Scientist: How does a nanobody grip a mostly helical surface where greasy side chains lie among charged ones? The target is a putative excisionase from Blastococcus, possibly a single domain.

Target: MGDPQPLREVSVVDRLLLTPEEAAEVLRVGRTTVYALMKSGELRPVHIGRSCRISQAELDRYVRRLEASSSRPQPSPDAA

Starting nanobody, numbered sequentially: QVQLQESGGGLVQPGGSLRLSCAASGRTDSTDPMSWFRQAPGKEREFVAVAFAALDLRFYADSVQGRFTVSRDDAKNTVYLQMNSLKPEDTAVYYCAIVEQPYPNTVDVYWGQGTQVTVSA

Here is the predicted structure of the unmutated complex.
């Protein structure tokens, strides 16, 4: 029954903690998809007061989990 | 404790190039995203670029798209920023950053000390 701890105060968070809209741009998906991923728990947001953000670290973790869950051998990281 | 050290800044003419480096030490996972930010005098710190490890994803601010390239050498725990076609408006202190999220709702941000880039005729 613990409440989430408040986010530790940081001085500048632009694009370090992305809005759902910015995360959609990075992932190249629709905004609705990002909100669905947050609802499902697949993207774990952070809350700063009433604002909802997604850290760069969480975006990376999500994509790496997608790579790991593939049923085929993973391609090498994009070398292009 | 993560520590970040930028280097490679300097004075350059418009149209010139510079390459910045940021070496990380401490408890940095070599797969953490590494970012560049900059702050011009009298302005807010603004995002420049991020290098994700996953899928080799790179993301840039619109103002630098096509001129700057971010890359990483995970064996050296280092991120680089290649800056080409530099303009006077690129003049700023450039900072490296890493975000860690060890738990839900817990975000730690680490900043370097910054390196000065000056673009002037």
């Amino acid at each position: 029954m613990g409440d989430p701890q408040p986010l530790r105060e940081v001085s500048v968070v632009d694009r370090l903690l992305l809005t759902p809209e910015e995360a959609a741009e990075v992932l190249r998906v629709g905004r609705t998809t990002v909100y669905a991923l947050m609802k499902s728990g697949e993207l774990r947001p952070v809350h700063i007061g009433r604002s909802c953000r997604i850290s760069q670290a969480e975006l990376d973790r999500y994509v790496r989990r997608l790579e790991a869950s593939s049923s085929r051998p993973q391609p090498s990281p994009d070398a292009a | 404790q993560v520590q970040l050290q930028e280097s490679g800044g300097g004075l350059v003419q418009p149209g010139g190039s510079l390459r910045l480096s940021c070496a990380a030490s401490g408890r940095t996972d070599s797969t953490d995203p590494m970012s560049w930010f900059r702050q011009a005098p009298g302005k807010e710190r603004e995002f420049v670029a991020v290098a994700f490890a996953a899928l080799d994803l790179r993301f840039y601010a619109d103002s630098v798209q096509g001129r700057f390239t971010v890359s990483r050498d995970d064996a050296k725990n280092t991120v680089y920023l290649q800056m080409n076609s530099l303009k006077p408006e690129d003049t700023a202190v450039y900072y490296c950053a890493i975000v860690e999220q060890p738990y839900p709702n817990t975000v730690d941000v680490y900043w370097g000390q910054g390196t000065q880039v000056t673009v002037s005729a």

Colleague: It must cover the greasy parts while leaving polar groups with partners. All structures and binding effects here are model predictions, not experimental findings.

Scientist: Do the binder replacements Phe52Gly and Val107Trp improve binding?

Colleague: No, predicted binding drops. In CDR2, Phe52 rests against target Val26, Gln56, Leu59 and Asp60; in CDR3, Val107 meets target Leu7, Leu17 and Val46. The variant cannot be placed reliably. Glycine may leave a cavity, or tryptophan may crowd its neighbours.

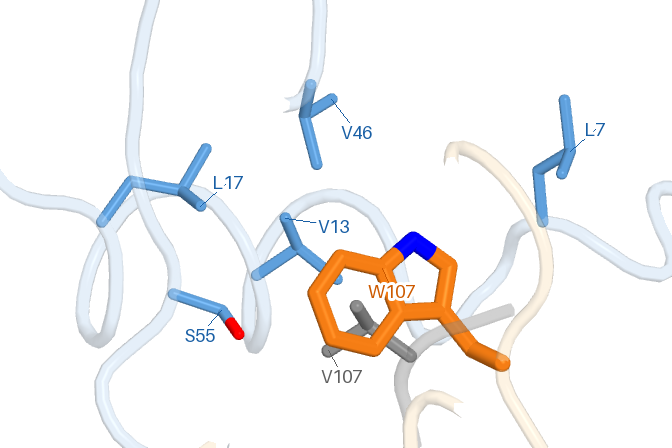
Val107Trp, with the old side chain gray, the new orange, and target residues including Leu7, Leu17 and Val46 blue. The close-ups each come from a single predicted structure, whose polar contacts are dashed; the text counts only contacts that most of the models share.

Scientist: Where does Phe52Met with Ala97Val stand against the running best?

Colleague: Behind, as modelled, with its docking uncertain. Methionine is greasy but lacks the flat ring, while valine enlarges a CDR3 residue that only grazes target Leu16. Either could be responsible.

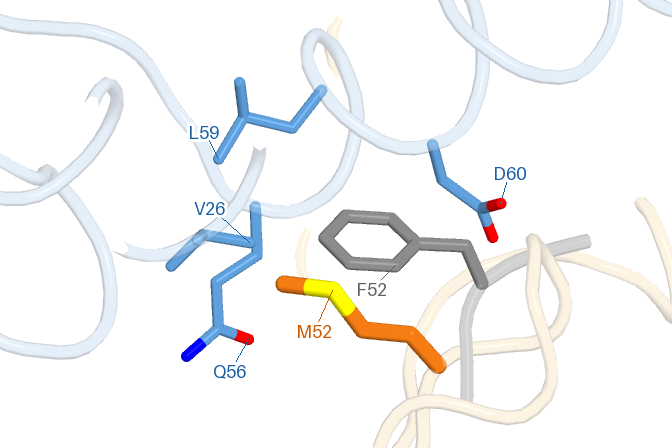
Phe52Met with target Val26, Gln56, Leu59 and Asp60.

Scientist: Is the binder improved by Pro33Arg and Ala54Arg?

Colleague: It appears not; predicted binding worsens. Pro33 in CDR1 lies against target Gln56, Ala57 and Asp60, and Ala54 in CDR2 hydrogen-bonds to Asp60 through its backbone. No dependable arrangement emerges. Despite that nearby acid, arginines may be too bulky here.

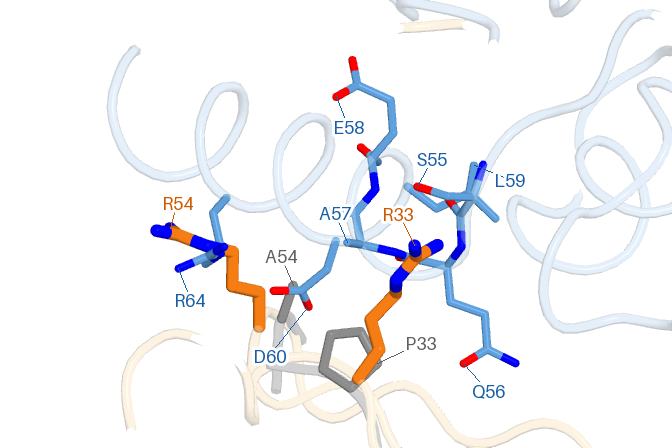
Pro33Arg and Ala54Arg laid onto the earlier pose, around target Gln56, Ala57, Asp60 and Arg64.

Scientist: Weaker or stronger with Leu57Arg and Pro104Ala?

Colleague: Much stronger, by prediction. Leu57 in CDR2 only brushed target Val63. Arginine hydrogen-bonds to target Val26's backbone and lies against Arg28, despite their like charges. Ala104 in CDR3 remains peripheral. Binder Leu55 trades target Glu67 for Val26 and Asp60, and binder Pro102 gains a backbone bond to target Arg44. Arginine's reach plausibly helps, though its effect isn't isolated. Both replacements carry forward.

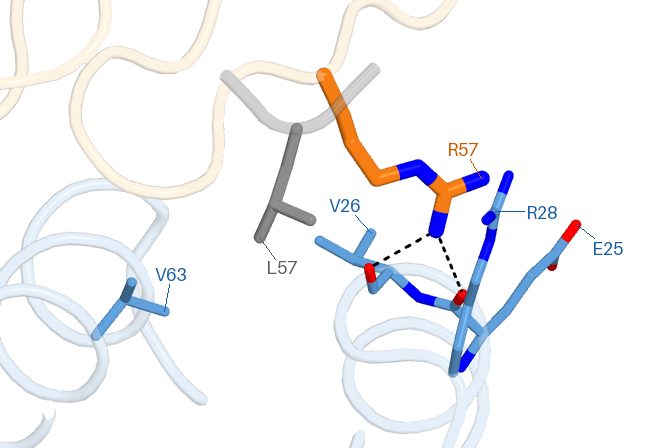
Leu57Arg with target Glu25, Val26, Arg28 and Val63.

Scientist: Do Phe59Leu and Pro102His improve binding?

Colleague: No, computed binding falls sharply. Phe59 in CDR2 presses on target Val26, which leucine scarcely reaches. His102 keeps the backbone bond to target Arg44, so lost aromatic coverage is the likelier cause.

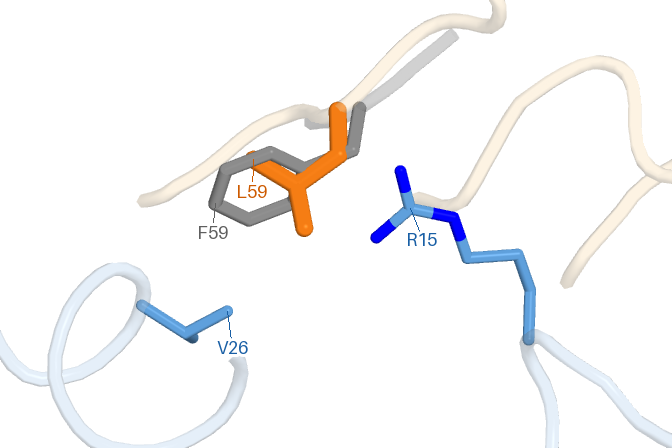
Phe59Leu with target Arg15 and Val26.

Scientist: Where does Val50Met with Phe52Pro stand?

Colleague: Far behind, in the prediction. Met50 in CDR2 adds contact with target Leu16 and Gln56, but Pro52 loses Val26 and Leu59. The binder shifts, breaking Arg57's contacts and Thr31's bond to target Arg64. Extra bulk nearby apparently cannot substitute for the ring.

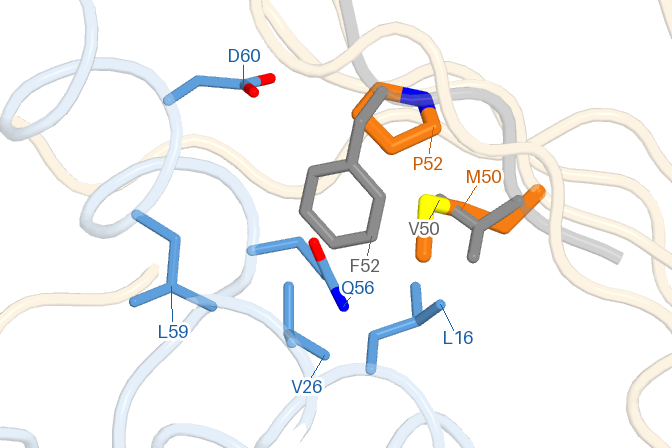
Phe52Pro and Val50Met with target Leu16, Val26, Gln56, Leu59 and Asp60.

Scientist: Is the binder improved by Phe52Glu and Val107Trp?

Colleague: It appears not; modelled binding is much worse, with no trustworthy placement. Glutamate would put negative charge among greasy residues and beside target Asp60, and tryptophan may again be oversized.

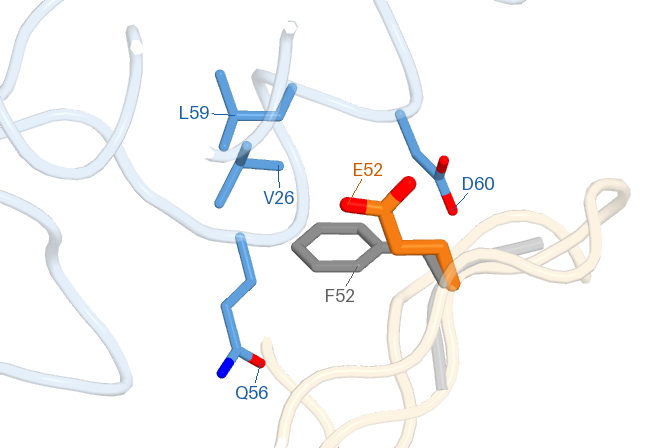
Phe52Glu laid onto the earlier pose, with target Val26, Gln56, Leu59 and Asp60.

Scientist: Weaker or stronger with Arg57Asp and Ala97Met?

Colleague: Predicted to be much weaker. Asp57 forms a salt bridge with target Arg28 but gives up the bond to Val26's backbone. Met97 reaches target Leu16, while binder framework residues Phe37 and Trp111 lose it and Val107 loses target Leu17. Matching charges seemingly cannot offset those losses.

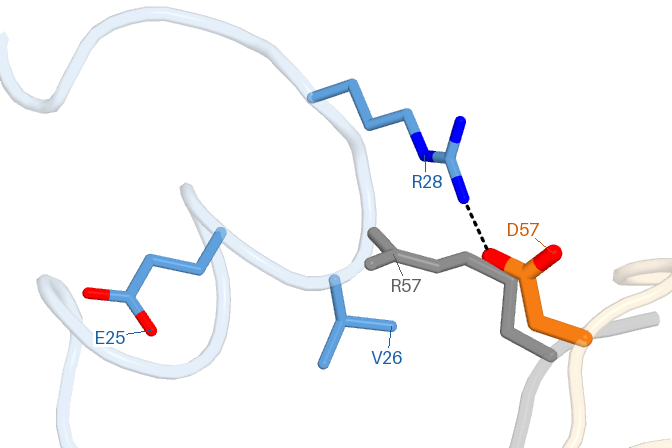
Arg57Asp with target Glu25, Val26 and Arg28.

Scientist: Do Ala54Ser and Ala104Tyr improve binding?

Colleague: No, it is expected to weaken. Ser54 still bonds to target Asp60 but loses Val63. Tyr104 bonds to target His47, while binder Asn105 loses a bond to that residue and Pro102 loses its bond to target Arg44. The new bond looks like an exchange rather than a gain.

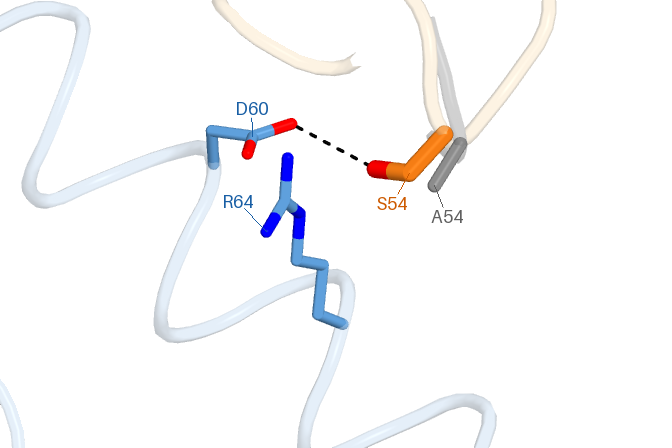
Ala54Ser with target Asp60 and Arg64, the old binder laid onto the new pose.

Scientist: Where does Ser35Gly with Phe52Trp stand?

Colleague: Far behind, as computed, and without a settled position. Glycine removes the CDR1 hydroxyl that bonds to target Gln56. Tryptophan stays aromatic but may outgrow Phe52's space.

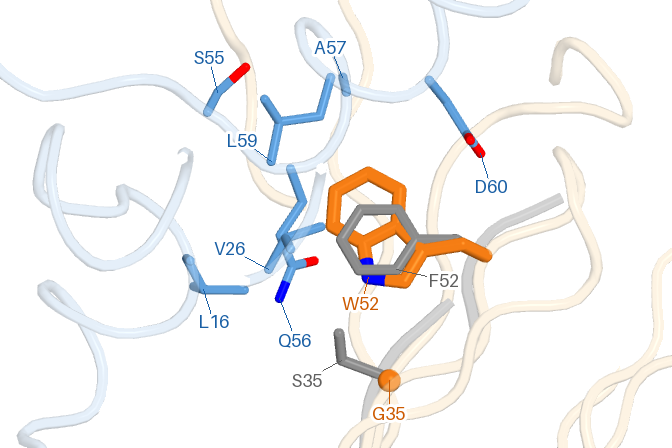
Phe52Trp and Ser35Gly laid onto the earlier pose, around target Val26, Gln56, Leu59 and Asp60.

Scientist: Is the binder improved by Val50Ile and Val99Pro?

Colleague: It appears not; predicted binding drops steeply and the docking is unresolved. Val50 only skims target Gln56, while Val99 in CDR3 contacts target Leu16. Isoleucine is a modest enlargement; proline removes a backbone NH and might distort the loop.

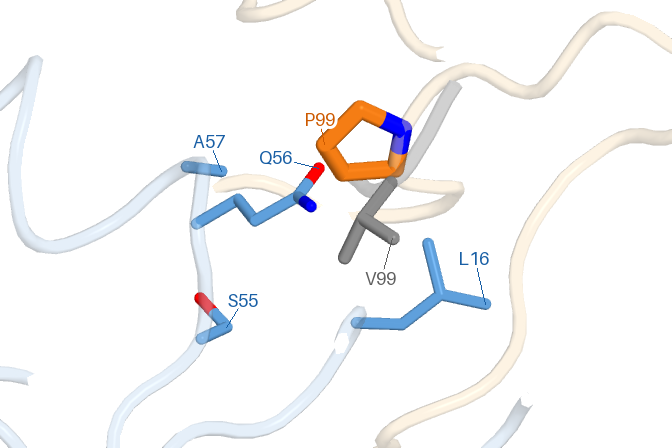
Val99Pro laid onto the earlier pose, with target Leu16, Ser55, Gln56 and Ala57.

Scientist: Weaker or stronger with Asn105Asp and Val107Ser?

Colleague: Much weaker, as modelled, with no credible fit. Asn105 in CDR3 hydrogen-bonds to target Pro45 and His47, and aspartate lacks its side-chain donor. Serine would offer little greasy surface to target Leu17 and Val46. Either loss could matter.

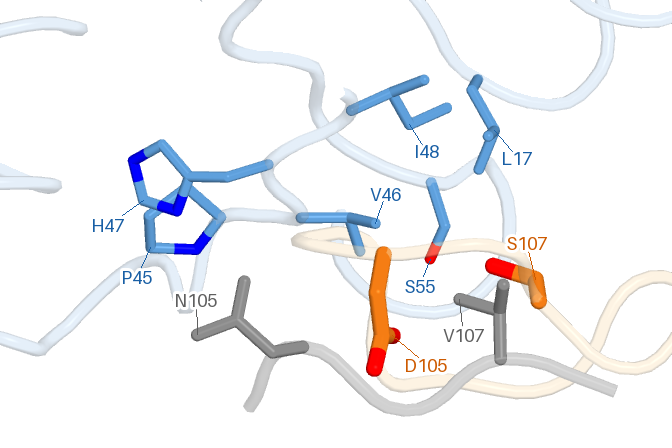
Asn105Asp and Val107Ser laid onto the earlier pose, around target Leu17, Pro45, Val46 and His47.

Scientist: Do Ala54Leu and Pro102Ile improve binding?

Colleague: No, predicted binding is far worse, and the placement is doubtful. Ala54 nestles against target Val63 and Arg64, perhaps too tightly for leucine. Replacing Pro102 could also loosen the loop beside target Arg44.

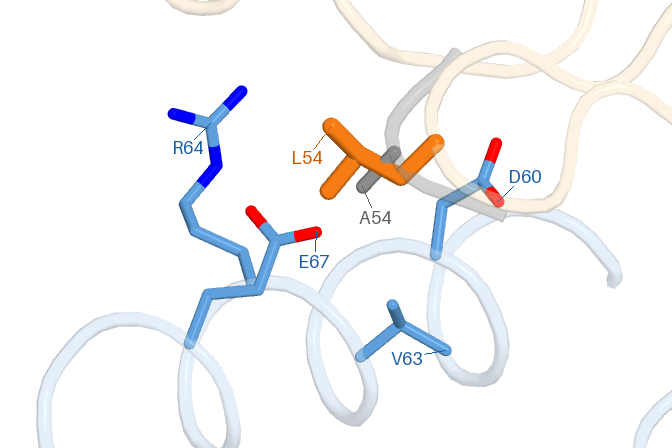
Ala54Leu with target Asp60, Val63, Arg64 and Glu67.

Scientist: Where does Phe52Asp with Val107Met stand?

Colleague: Far behind in the model, which cannot seat it convincingly. Aspartate removes the ring and may repel target Asp60. Methionine keeps position 107 greasy, but its own effect is unknown.

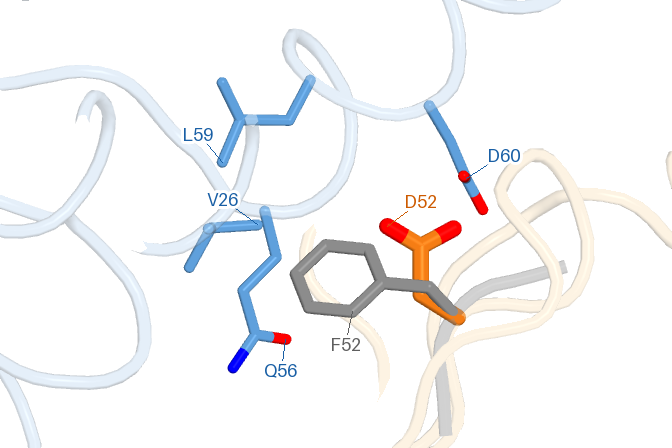
Phe52Asp laid onto the earlier pose, with target Val26, Gln56, Leu59 and Asp60.

Scientist: Is the binder improved by Asp32Tyr and Tyr103Glu?

Colleague: It appears so; predicted binding rises. Position 32 in CDR1 only grazes target Asp60 and Arg64, before and after, as position 103 in CDR3 does target Arg44. Binder framework Glu44 gains a salt bridge to target Arg15, while Asn105 loses a bond to target His47. Removing an acid near Asp60 and adding one near Arg44 could help, but the direct contacts don't explain the gain. Both replacements stay.

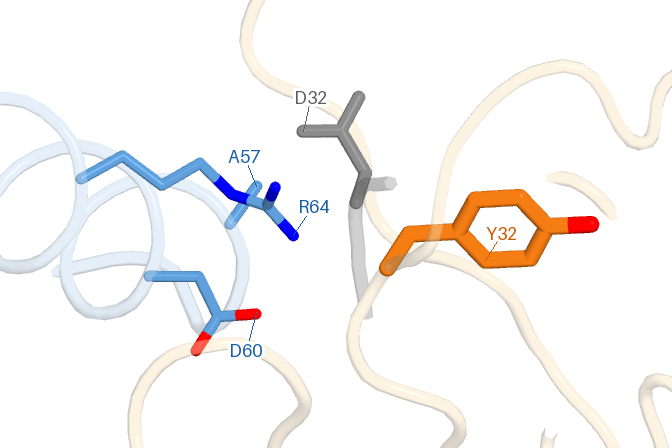
Asp32Tyr with target Ala57, Asp60 and Arg64.

Scientist: Weaker or stronger with Tyr32Gln and Phe52Leu?

Colleague: Much weaker, by prediction. Gln32 remains marginal, while Leu52 keeps target Gln56 but loses Val26, Leu59 and Asp60. Binder Leu55 also loses its backbone bond to Asp60. Greasiness without the ring's shape seems insufficient.

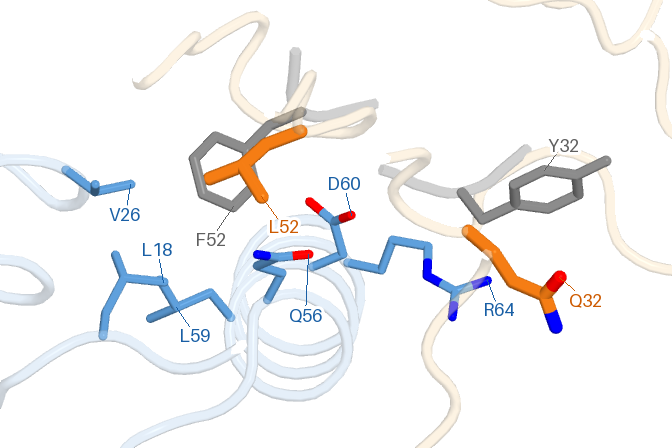
Phe52Leu and Tyr32Gln amid target Val26, Gln56, Leu59, Asp60 and Arg64.

Scientist: Which design leads overall?

Colleague: The one carrying Asp32Tyr, Leu57Arg, Tyr103Glu and Pro104Ala. It is predicted to bind far better than the start, with moderate confidence in its interface.

Final sequence: QVQLQESGGGLVQPGGSLRLSCAASGRTDSTYPMSWFRQAPGKEREFVAVAFAALDRRFYADSVQGRFTVSRDDAKNTVYLQMNSLKPEDTAVYYCAIVEQPEANTVDVYWGQGTQVTVSA

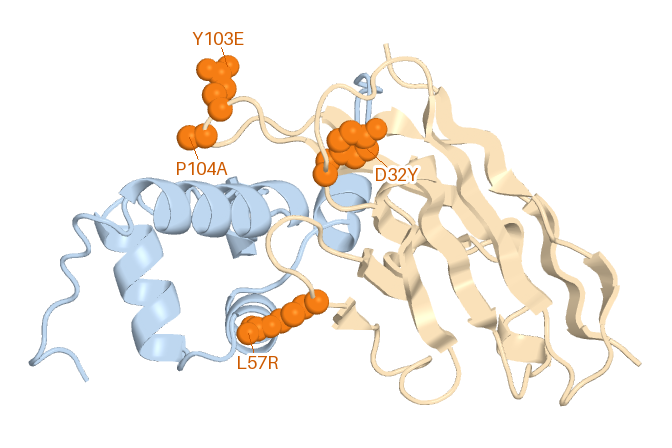
The final complex, target pale blue and binder pale orange, with side chains that differ from the start as orange spheres.

Scientist: What does this target want from a binder?

Colleague: Every round pairs replacements, so individual preferences are inferences. The predictions favor phenylalanines at binder positions 52 and 59 covering target Val26, small residues at 33 and 54 beside target Asp60, and Arg57 reaching the backbone of target Val26 and Leu27. In CDR3 they favor Asn105 bonding to target His47's backbone and a compact, greasy Val107 against target Leu17 and Val46. Framework Phe37 and Trp111 cover target Leu16.

They argue against replacing Phe52, crowding the snug positions, putting proline at 99, or gaining a salt bridge or hydrogen bond at the cost of existing contacts.